# Meeting an acidic helix: a two-helix minibinder on a periplasmic binding fold protein

The target is a type 1 periplasmic binding fold superfamily protein from Bacteroidota, shown here as a sequence that may be only one domain of it.

Target sequence: MIFAFSRPASLLAPVVLALGLLGSCSKDETPLPAVRENELITSLRLKFVNQASPTDVRLATWKDLDGQGGNPPVIDAITLPANAVYTLTVDAVLNETSTTSEDVTPEIVREATNHLFVYKPTGAPLTVVVTDKDSQGLPFGLQARATTAGAGNGSLRVILRHQVGTKDGTETPGSTDFDTTFPVTIR

The site poses a mixed chemical problem. Its central helix offers a small nonpolar patch, Pro106 and Val109, beside charged residues: Glu107 and Glu111, with Arg110 between them. More acid lies nearby at Glu37, Glu39, Glu102 and Asp103, while Phe140 and Leu142 add a greasy edge. A binder has to cover the nonpolar parts and answer charges of both signs.

Starting binder, 65 residues: SSEGYFKSKEDYDNFLREYIKELQARLDRVLAEIEKSGGKPTPEQEAKAIRLIRKIKEAKEELAQ

Folding the sequences together gives this model.
């Protein structure tokens, strides 16, 4: 029984509503127009670990909670030393409100063959190369190598692409789950 | 499959167990919100509950393999 997972008898009303909604057509062929298949993504945390000094760990967070009615977006600056190599990971992809935080990262990992993280450094002497692959051998981007050269300022654009049934290793197919840009300083 | 991204089946099964716990916690929260507001879900709450129930079922089936 659907509600035998975690609920006592008070679950009968949700079961009736769920069955009524699902019984109108074949399963999952008509997604609800007002609700997306995945959770909304409001936040991204990047983690940089220096390959030469593993205690050198740097985090950068983007948050855009609730848009119009709430606080403005928060975007951390990325500061990295010149002439260094960092392991870059997507530490968390989140759906947050002022009172809740839901970790969407496991859903993305489970659906890696339908997702691609794209990294676009501009202006800064920063190179980012995706180093992980999905189960079909195509790039994924949960992990990358970030290499800095001399000093300079610029940006790092990070895009999550949703590419159900169309993933081919490029960013072109599909739609965008989020698209955000971090300021970058290499010194 | 997603199992190929992990180093072993045991690592993937542990990932699935944690994933199921997270989804169950989300479902518990949605059902509690519905109950606090008089037991009538909004369309968004209903759709989220249905999606979570399906994802939990699918993950448990995969774990049992």
């Amino acid at each position: 029984m659907i509600f035998a997972f975690s609920r006592p008898a008070s679950l009968l009303a949700p079961v009736v509503l769920a069955l009524g909604l699902l019984g109108s057509c074949s399963k999952d062929e008509t997604p609800l127009p007002a609700v997306r298949e995945n959770e909304l993504i409001t936040s991204l945390r990047l983690k940089f670990v220096n390959q030469a000094s593993p205690t050198d760990v740097r985090l950068a967070t983007w948050k855009d909670l609730d848009g119009q009615g709430g606080n403005p977006p928060v975007i951390d600056a990325i500061t990295l030393p010149a002439n260094a190599v960092y392991t870059l990971t997507v530490d968390a992809v989140l759906n947050e409100t002022s009172t809740t935080s839901e970790d969407v990262t496991p859903e993305i990992v489970r659906e890696a063959t339908n997702h691609l993280f794209v990294y676009k450094p501009t202006g800064a002497p920063l190179t980012v190369v995706v180093t992980d692959k999905d189960s079909q051998g195509l790039p994924f981007g949960l992990q990358a190598r970030a290499t800095t050269a001399g000093a300079g300022n610029g940006s790092l654009r990070v895009i999550l692409r949703h590419q159900v049934g169309t993933k081919d290793g490029t960013e072109t197919p599909g739609s965008t789950d989020f698209d955000t840009t971090f300021p970058v300083t290499i010194r | 499959s997603s199992e190929g991204y992990f180093k072993s089946k045991e690592d993937y099964d542990n990932f699935l167990r944690e994933y199921i716990k997270e989804l169950q916690a989300r479902l518990d929260r949605v059902l509690a919100e519905i109950e606090k507001s008089g037991g009538k879900p909004t369309p968004e709450q209903e759709a989220k509950a249905i999606r979570l129930i399906r994802k939990i079922k699918e993950a448990k089936e995969e774990l049992a393999q």

This minibinder has an N-terminal loop followed by two helices. In the starting model, binder Tyr5, Phe6, Phe15 and Tyr19 cover the nonpolar patch. Binder Arg26, Arg29, Lys48, Arg51 and Lys55 face the target's acids, and binder Glu62 pairs with target Arg110. Both the structures and the outcomes below are computed from predicted interfaces, not measured. Each variant is compared with the parent, the best design so far, and replaces it only if predicted to be better.

## Helix 2 and the N-terminal loop

How does the Arg54Gln variant fare against the target compared with the parent? It is predicted to fare worse, so the parent stays. Arg54, on helix 2, has no lasting target contact in the parent, and Gln54 has none either. The pose shifts, and binder Glu22 gains a hydrogen bond to the backbone of target Asp103. The contacts don't explain the loss; perhaps giving up a positive charge near so acidic a surface matters even without a direct partner.

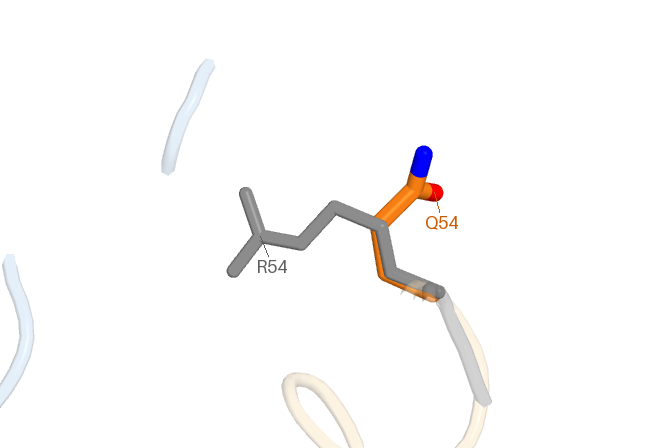
Arg54Gln, with the old side chain in gray and the new one in orange; no target residue is close enough to be drawn. Here and below, any dashes link polar atoms that lie close in one sampled model; the text goes by what most predictions agree on, which may be fewer bonds.

What is the impact of Ser2Pro + Gly4Lys + Glu46Met on predicted binding strength? It decreases sharply, and the parent is kept. Ser2 and Gly4 belong to the N-terminal loop, Glu46 to helix 2. Only Gly4 comes near the target, grazing Ser135. The variant has no reliably predicted placement, so its new contacts can't be read. Proline stiffens a chain and lysine is far bulkier than glycine, so the loop may be disturbed, but the three replacements can't be separated.

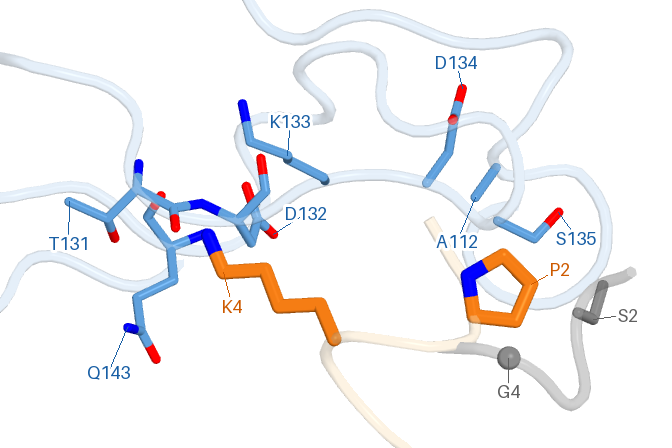
Ser2Pro and Gly4Lys in the loop, with target residues including Asp132, Lys133 and Ser135.

Is the effect of Glu62Gln on predicted affinity positive, negative or null? Negative, and by a large margin; the parent is unchanged. Glu62 sits near the end of helix 2, where it forms a salt bridge with target Arg110. Glutamine is similar in size but neutral, so it can't form that ionic pair. With only one replacement made, the loss of charge is the likely reason, although the variant's own pose is too uncertain to inspect.

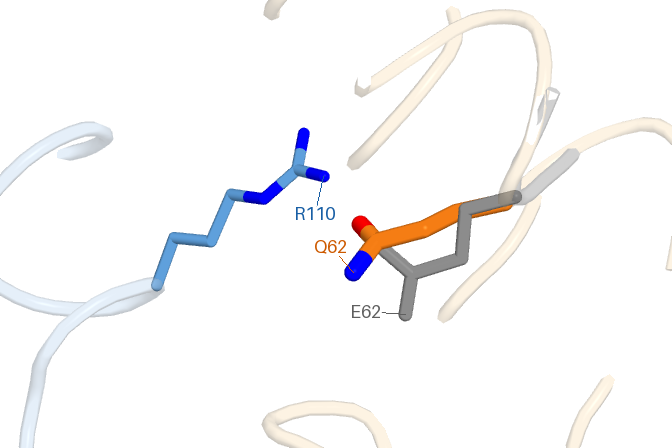
Glu62Gln beside target Arg110.

Is there any predicted benefit from Lys55Tyr? None; it is a heavy liability, and the parent remains. Lys55, in the middle of helix 2, makes a salt bridge with target Glu107. Tyrosine brings an aromatic ring but no positive charge, which probably suits this glutamate-rich neighborhood poorly. Again a single replacement is responsible, though no dependable pose shows where the ring goes.

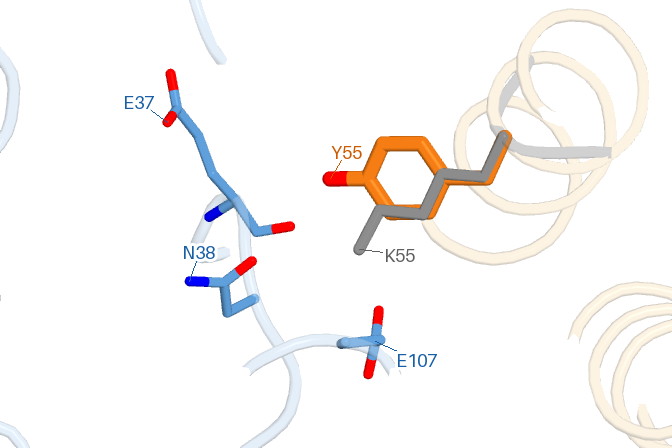
Lys55Tyr, with target Glu37, Asn38 and Glu107.

What does Tyr5Arg + Lys48Tyr + Arg51Phe do to the strength of the complex? It is predicted to weaken it greatly, so the parent stands. Loop residue Tyr5 covers target Val109, Phe140 and Leu142. On helix 2, Lys48 pairs with target Glu39 and Glu102, and Arg51 with Glu39. The variant puts a charge where the parent has an aromatic ring, and rings where it has charges. That exchange plausibly opposes the site's chemistry, but the share of each replacement is unknown, and the new pose is unreliable.

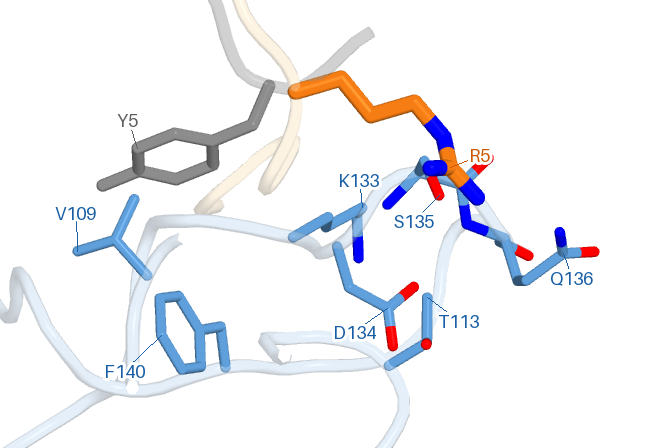
Tyr5Arg in the loop, with target residues including Val109, Lys133 and Phe140.

Should one worry that Ser2Asn + Arg54Glu + Ala59Lys might wreck binding? Yes, it is predicted to worsen by a large margin, and the parent is retained. Ser2 in the loop and Arg54 on helix 2 lack steady target contacts, while Ala59, also on helix 2, only brushes target Arg110. Arg54Glu adds negative charge facing an acidic site, and Ala59Lys sets a positive charge near an arginine. Either could repel, but with no trustworthy pose this stays a guess.

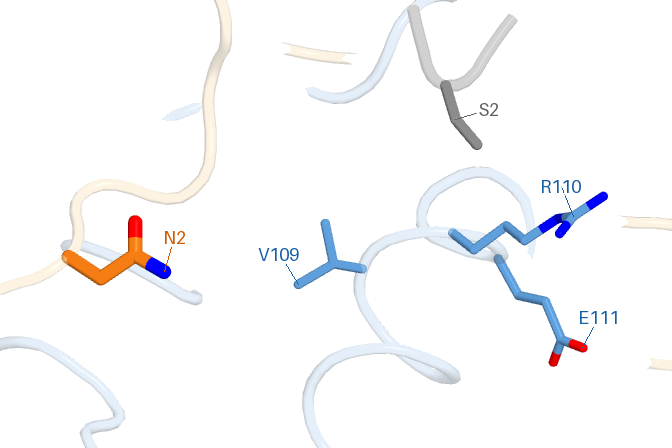
Ser2Asn in the loop, with target Val109, Arg110 and Glu111.

## The far end of helix 1 and the turn into helix 2

How does Asp28Glu compare with the parent? The two are predicted to fare about equally, so the parent is not replaced. Residue 28, on helix 1, has no steady target contact as aspartate or as glutamate. The pose moves a little, and binder Lys55 picks up a salt bridge with target Glu111. Keeping the same charge at a position without a partner would be expected to change little.

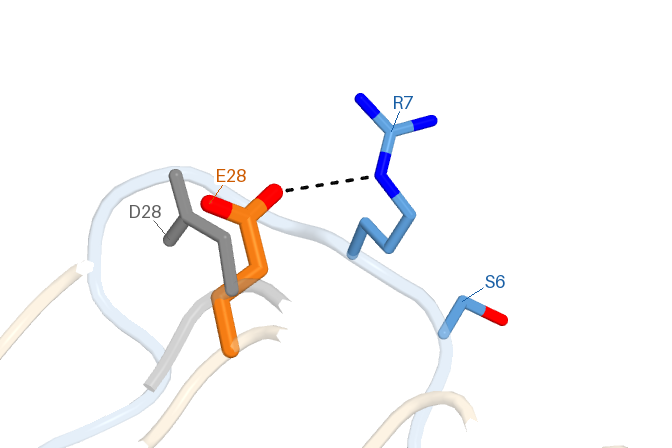
Asp28Glu, with target Ser6 and Arg7.

What is the impact of Glu35Gln + Pro43Glu + Glu62Asp on binding strength? It is predicted to increase, and this variant becomes the new parent. Glu35, at the end of helix 1, touches target Ser10 only lightly, and Gln35 has no steady contact. Residue 43, at the start of helix 2, has none before or after. Asp62 keeps the salt bridge with target Arg110, as its retained negative charge allows. In the shifted pose Lys55 gains a salt bridge with target Glu111, Ile50 meets Val35 and Arg51 lies on Arg36, while Arg26 loses its pairing with Glu107 and Arg29 its pairing with Glu102. The contacts don't show which replacement helps.

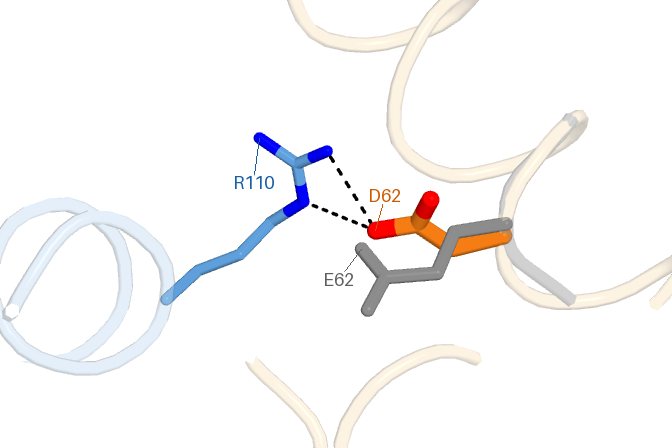
Glu62Asp beside target Arg110.

Is the effect of Tyr19Leu + Pro41Leu + Arg51Glu on affinity positive, negative or null? Null, as predicted, and the parent carries on. On helix 1, Leu19 still covers target Pro106, Glu107 and Arg110, as Tyr19 does. In the connecting loop, residue 41 swaps target Leu17 for Leu11. On helix 2, Arg51 gives up its salt bridge with target Glu39, and Glu51 sits near that same acid. Meanwhile Arg26 regains a salt bridge with Glu107, Leu23 reaches Glu107, and Lys55 loses Glu111. Gains and losses may simply offset one another.

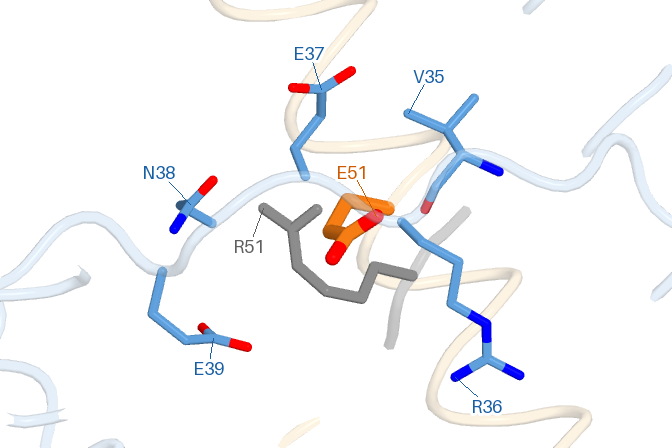
Arg51Glu, with target residues including Arg36, Glu37 and Glu39.

## The aromatic face of helix 1 and the basic face of helix 2

Does Phe15Ile + Lys48His bring any predicted benefit? No; it is a severe liability, and the parent is kept. Phe15, on helix 1, covers target Pro106, Val109 and Arg110. Lys48, on helix 2, forms a salt bridge with target Glu102. Isoleucine is nonpolar but lacks the flat ring, and histidine is a weaker base than lysine. Either change could cost contact, but the pair was made together and its placement is uncertain.

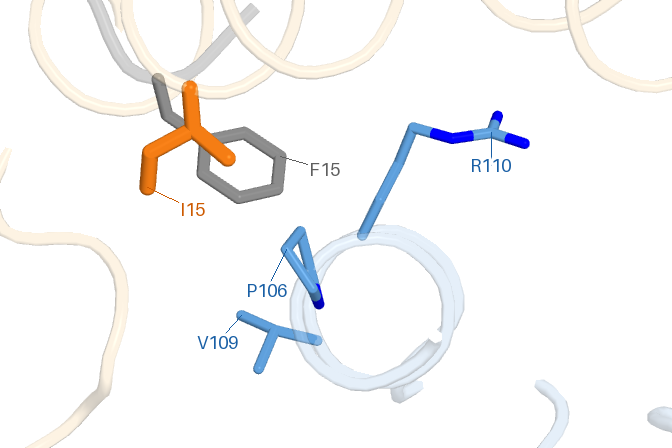
Phe15Ile, with target Pro106, Val109 and Arg110.

What does Gly4Ala + Arg26His + Lys55Glu do to the complex? It is predicted to weaken it badly, leaving the parent in place. Loop residue Gly4 just grazes target Ser135. Arg26, on helix 1, lies against target Glu102 and hydrogen-bonds to the backbone of Asp103. Lys55, on helix 2, pairs with target Glu107 and Glu111 and hydrogen-bonds to the backbone of Glu37. Glutamate at 55 would put like charge among these acids, a probable contributor, though not an isolated one. The pose can't be trusted for detail.

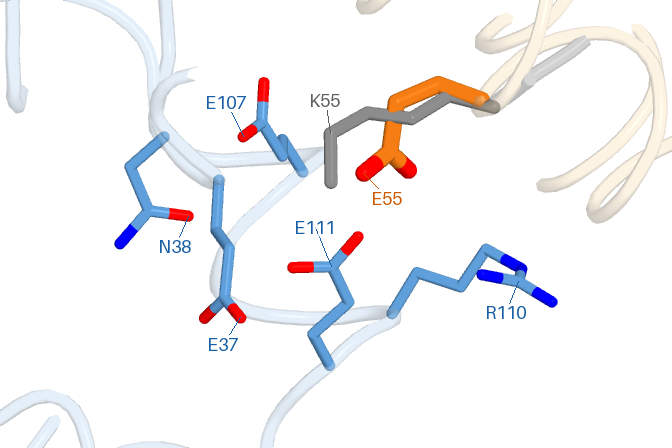
Lys55Glu, with target residues including Glu37, Glu107 and Glu111.

Might Ala47Gly + Lys55Glu wreck binding? Yes, a large loss is predicted, and the parent stays. Ala47, on helix 2, rests against target Val35, and Lys55 has the acidic partners just described. The reversed charge at 55 is again a likely problem. Glycine also tends to loosen a helix, so the two effects remain tangled, and the model gives no firm pose to separate them.

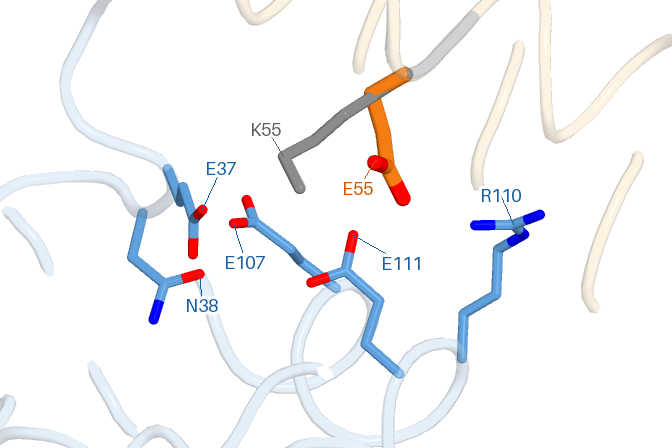
Lys55Glu, here made alongside Ala47Gly, with target residues including Glu37, Glu107 and Glu111.

How does Val30Leu + Arg51Lys + Lys57Glu fare against the parent? Far worse, by prediction, so the parent is unchanged. Val30 on helix 1 and Lys57 on helix 2 have no steady target contact. Arg51, on helix 2, pairs with target Glu39 and lies along Arg36, Glu37 and Asn38, despite the like charge of Arg36. Lysine keeps the positive charge at 51, so the parent's contacts don't account for so large a drop, and no dependable pose fills the gap.

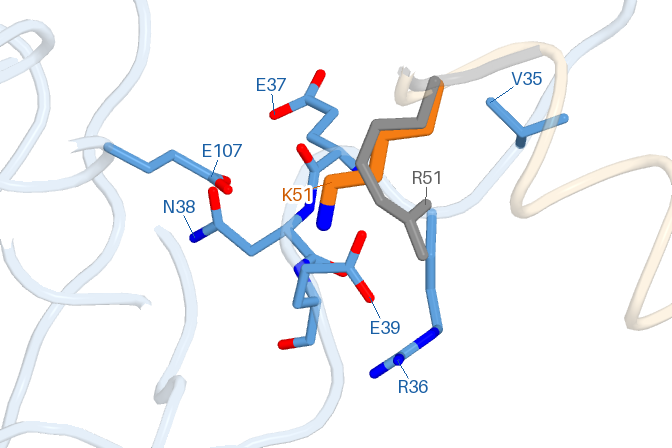
Arg51Lys, with target residues including Arg36, Glu39 and Glu107.

## Helix 1 over Glu107, and the N-terminal tail

What is the impact of Leu23Phe on binding strength? It is predicted to increase, and the variant becomes the new parent. Leu23, on helix 1, has no steady target contact, whereas Phe23 lies against target Glu107. The larger side chain probably reaches a surface that leucine misses. The pose shifts as well: Tyr19 gains a hydrogen bond to target Arg110, and Arg51 leaves Glu39 and the like-charged Arg36 for a salt bridge with Glu107. One cost is that Lys55 now sits near Arg110. Since this is a single replacement, the whole predicted gain follows from it.

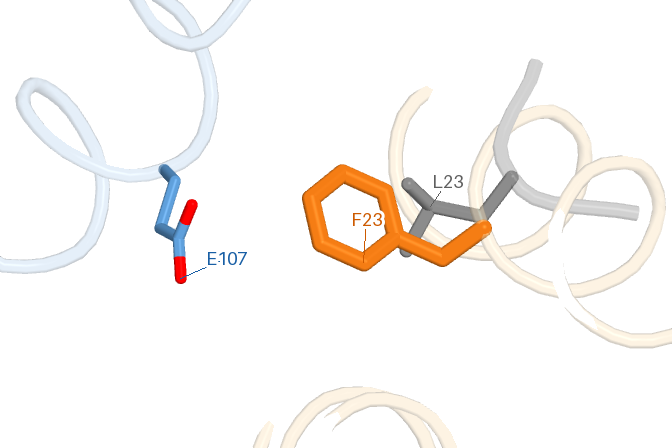
Leu23Phe beside target Glu107.

Is the effect of Ser2Gly + Asp62Glu on affinity positive, negative or null? Positive, as predicted, and this variant is the next parent. In the loop, Ser2 has no steady contact, while Gly2 forms a backbone-to-backbone hydrogen bond with target Arg110. On helix 2, Glu62 keeps the salt bridge with Arg110 that Asp62 makes. Nearby, the backbone of Ser1 hydrogen-bonds to target Thr113, and Arg54 gains a salt bridge with Glu37, while Ile50 leaves Pro33. Glycine's small size may let the tail come close, but the two replacements are not separated.

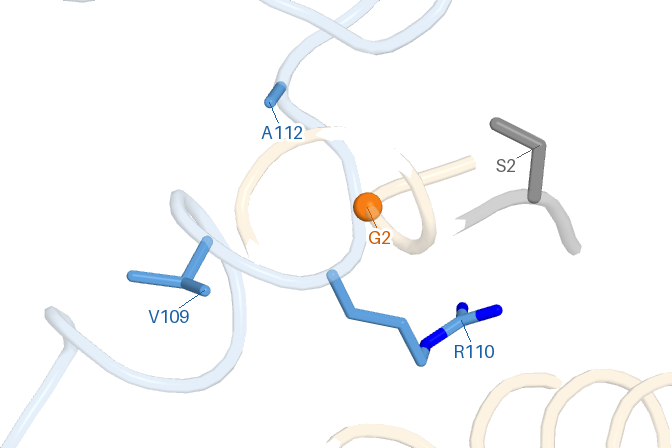
Ser2Gly in the loop, with target Val109, Arg110 and Ala112.

Does Ser1Tyr offer any predicted benefit? None; it is a liability, and the parent remains. At the very start of the loop, the backbone of Ser1 hydrogen-bonds to target Thr113, and Tyr1 has no steady contact. Gly2 also loses its backbone hydrogen bond with Arg110, and Tyr5 comes away from Asp132 and Phe140. The bulkier side chain probably doesn't fit the tail's close approach.

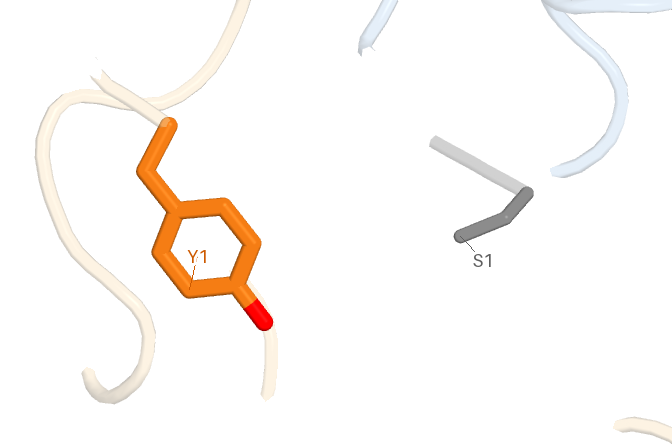
Ser1Tyr at the N-terminus; no target residue is close enough to be drawn.

What does Tyr12Trp + Phe23Ala + Ile56Phe do to the strength of the complex? It is predicted to weaken it greatly, so the parent stands. On helix 1, Tyr12 skims target Arg110 and Phe23 covers Glu107; Ile56, on helix 2, has no steady target contact. Alanine is too small to replace the surface of Phe23, which may explain part of the loss. The larger rings at 12 and 56 could matter too, and the uncertain pose doesn't settle it.

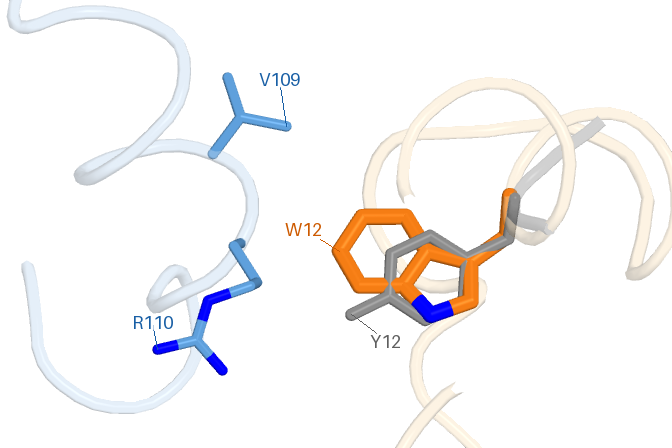
Tyr12Trp on helix 1, with target Val109 and Arg110.

Is there reason to fear that Gly2Thr + Tyr19Gly + Ile50Val spoils binding? Yes, it is predicted to worsen by a large margin, and the parent is retained. Gly2 holds its backbone hydrogen bond with target Arg110. Tyr19, on helix 1, covers Pro106, Glu107 and Arg110 and also hydrogen-bonds to Arg110. Ile50, on helix 2, only lightly meets Leu32. Tyr19Gly removes an entire contacting side chain, a likely contributor, but the joint change and unreliable pose prevent a firm assignment.

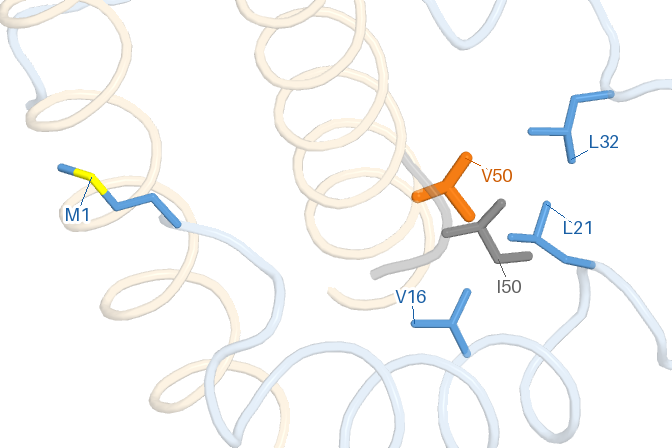
Ile50Val on helix 2, with target residues including Val16, Leu21 and Leu32.

The best design overall is therefore the parent that carries Ser2Gly, Leu23Phe, Glu35Gln and Pro43Glu, with glutamate back at position 62. It is predicted to be far better than the starting binder, and its modelled interface is confident.

Final binder: SGEGYFKSKEDYDNFLREYIKEFQARLDRVLAEIQKSGGKPTEEQEAKAIRLIRKIKEAKEELAQ

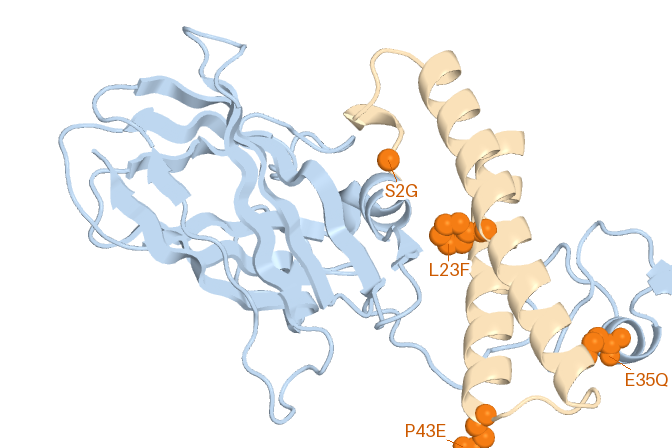
The whole final complex, with the target in pale blue, the binder in pale orange, and the side chains that differ from the start as orange spheres.

## What this target wants from a binder

The predictions favor a nonpolar, largely aromatic face on the loop and helix 1. In the final model, binder Tyr5, Phe6 and Phe15 cover target Val109 and its neighbors, Tyr19 spans Pro106 to Arg110, and Phe23 lies on Glu107. The clearest evidence is at 23, where phenylalanine alone improves on leucine. Position 19 may accept leucine, which keeps the same contacts in a variant that breaks even, while glycine appears only in a combination that fares far worse.

They also favor basic side chains toward the target's acids: Arg26 at Glu102 and Asp103, Lys48 at Glu102, Arg51 at Glu107, Arg54 at Glu37, and Lys55 at Glu37 and Glu111. Lysine at 55 has the firmest support, since tyrosine alone is strongly unfavorable and both combinations containing glutamate there do badly. At 54, glutamine alone is worse. Position 51 is less clear: glutamate appears in a break-even combination, lysine in a poor one.

Target Arg110 calls for the opposite charge. Position 62 should stay acidic: glutamate and aspartate both keep the salt bridge, while neutral glutamine is strongly unfavorable. Binder Glu58 also pairs with Arg110 in the final model, but was never varied.

Finally, the tail seems to prefer small residues. Tyrosine at 1 is unfavorable on its own. Glycine at 2 comes with a backbone contact and a predicted gain, though it arrives together with a change at 62. What to avoid, then, is acid or lost charge at 55, a neutral residue at 62, and bulk at the first residue.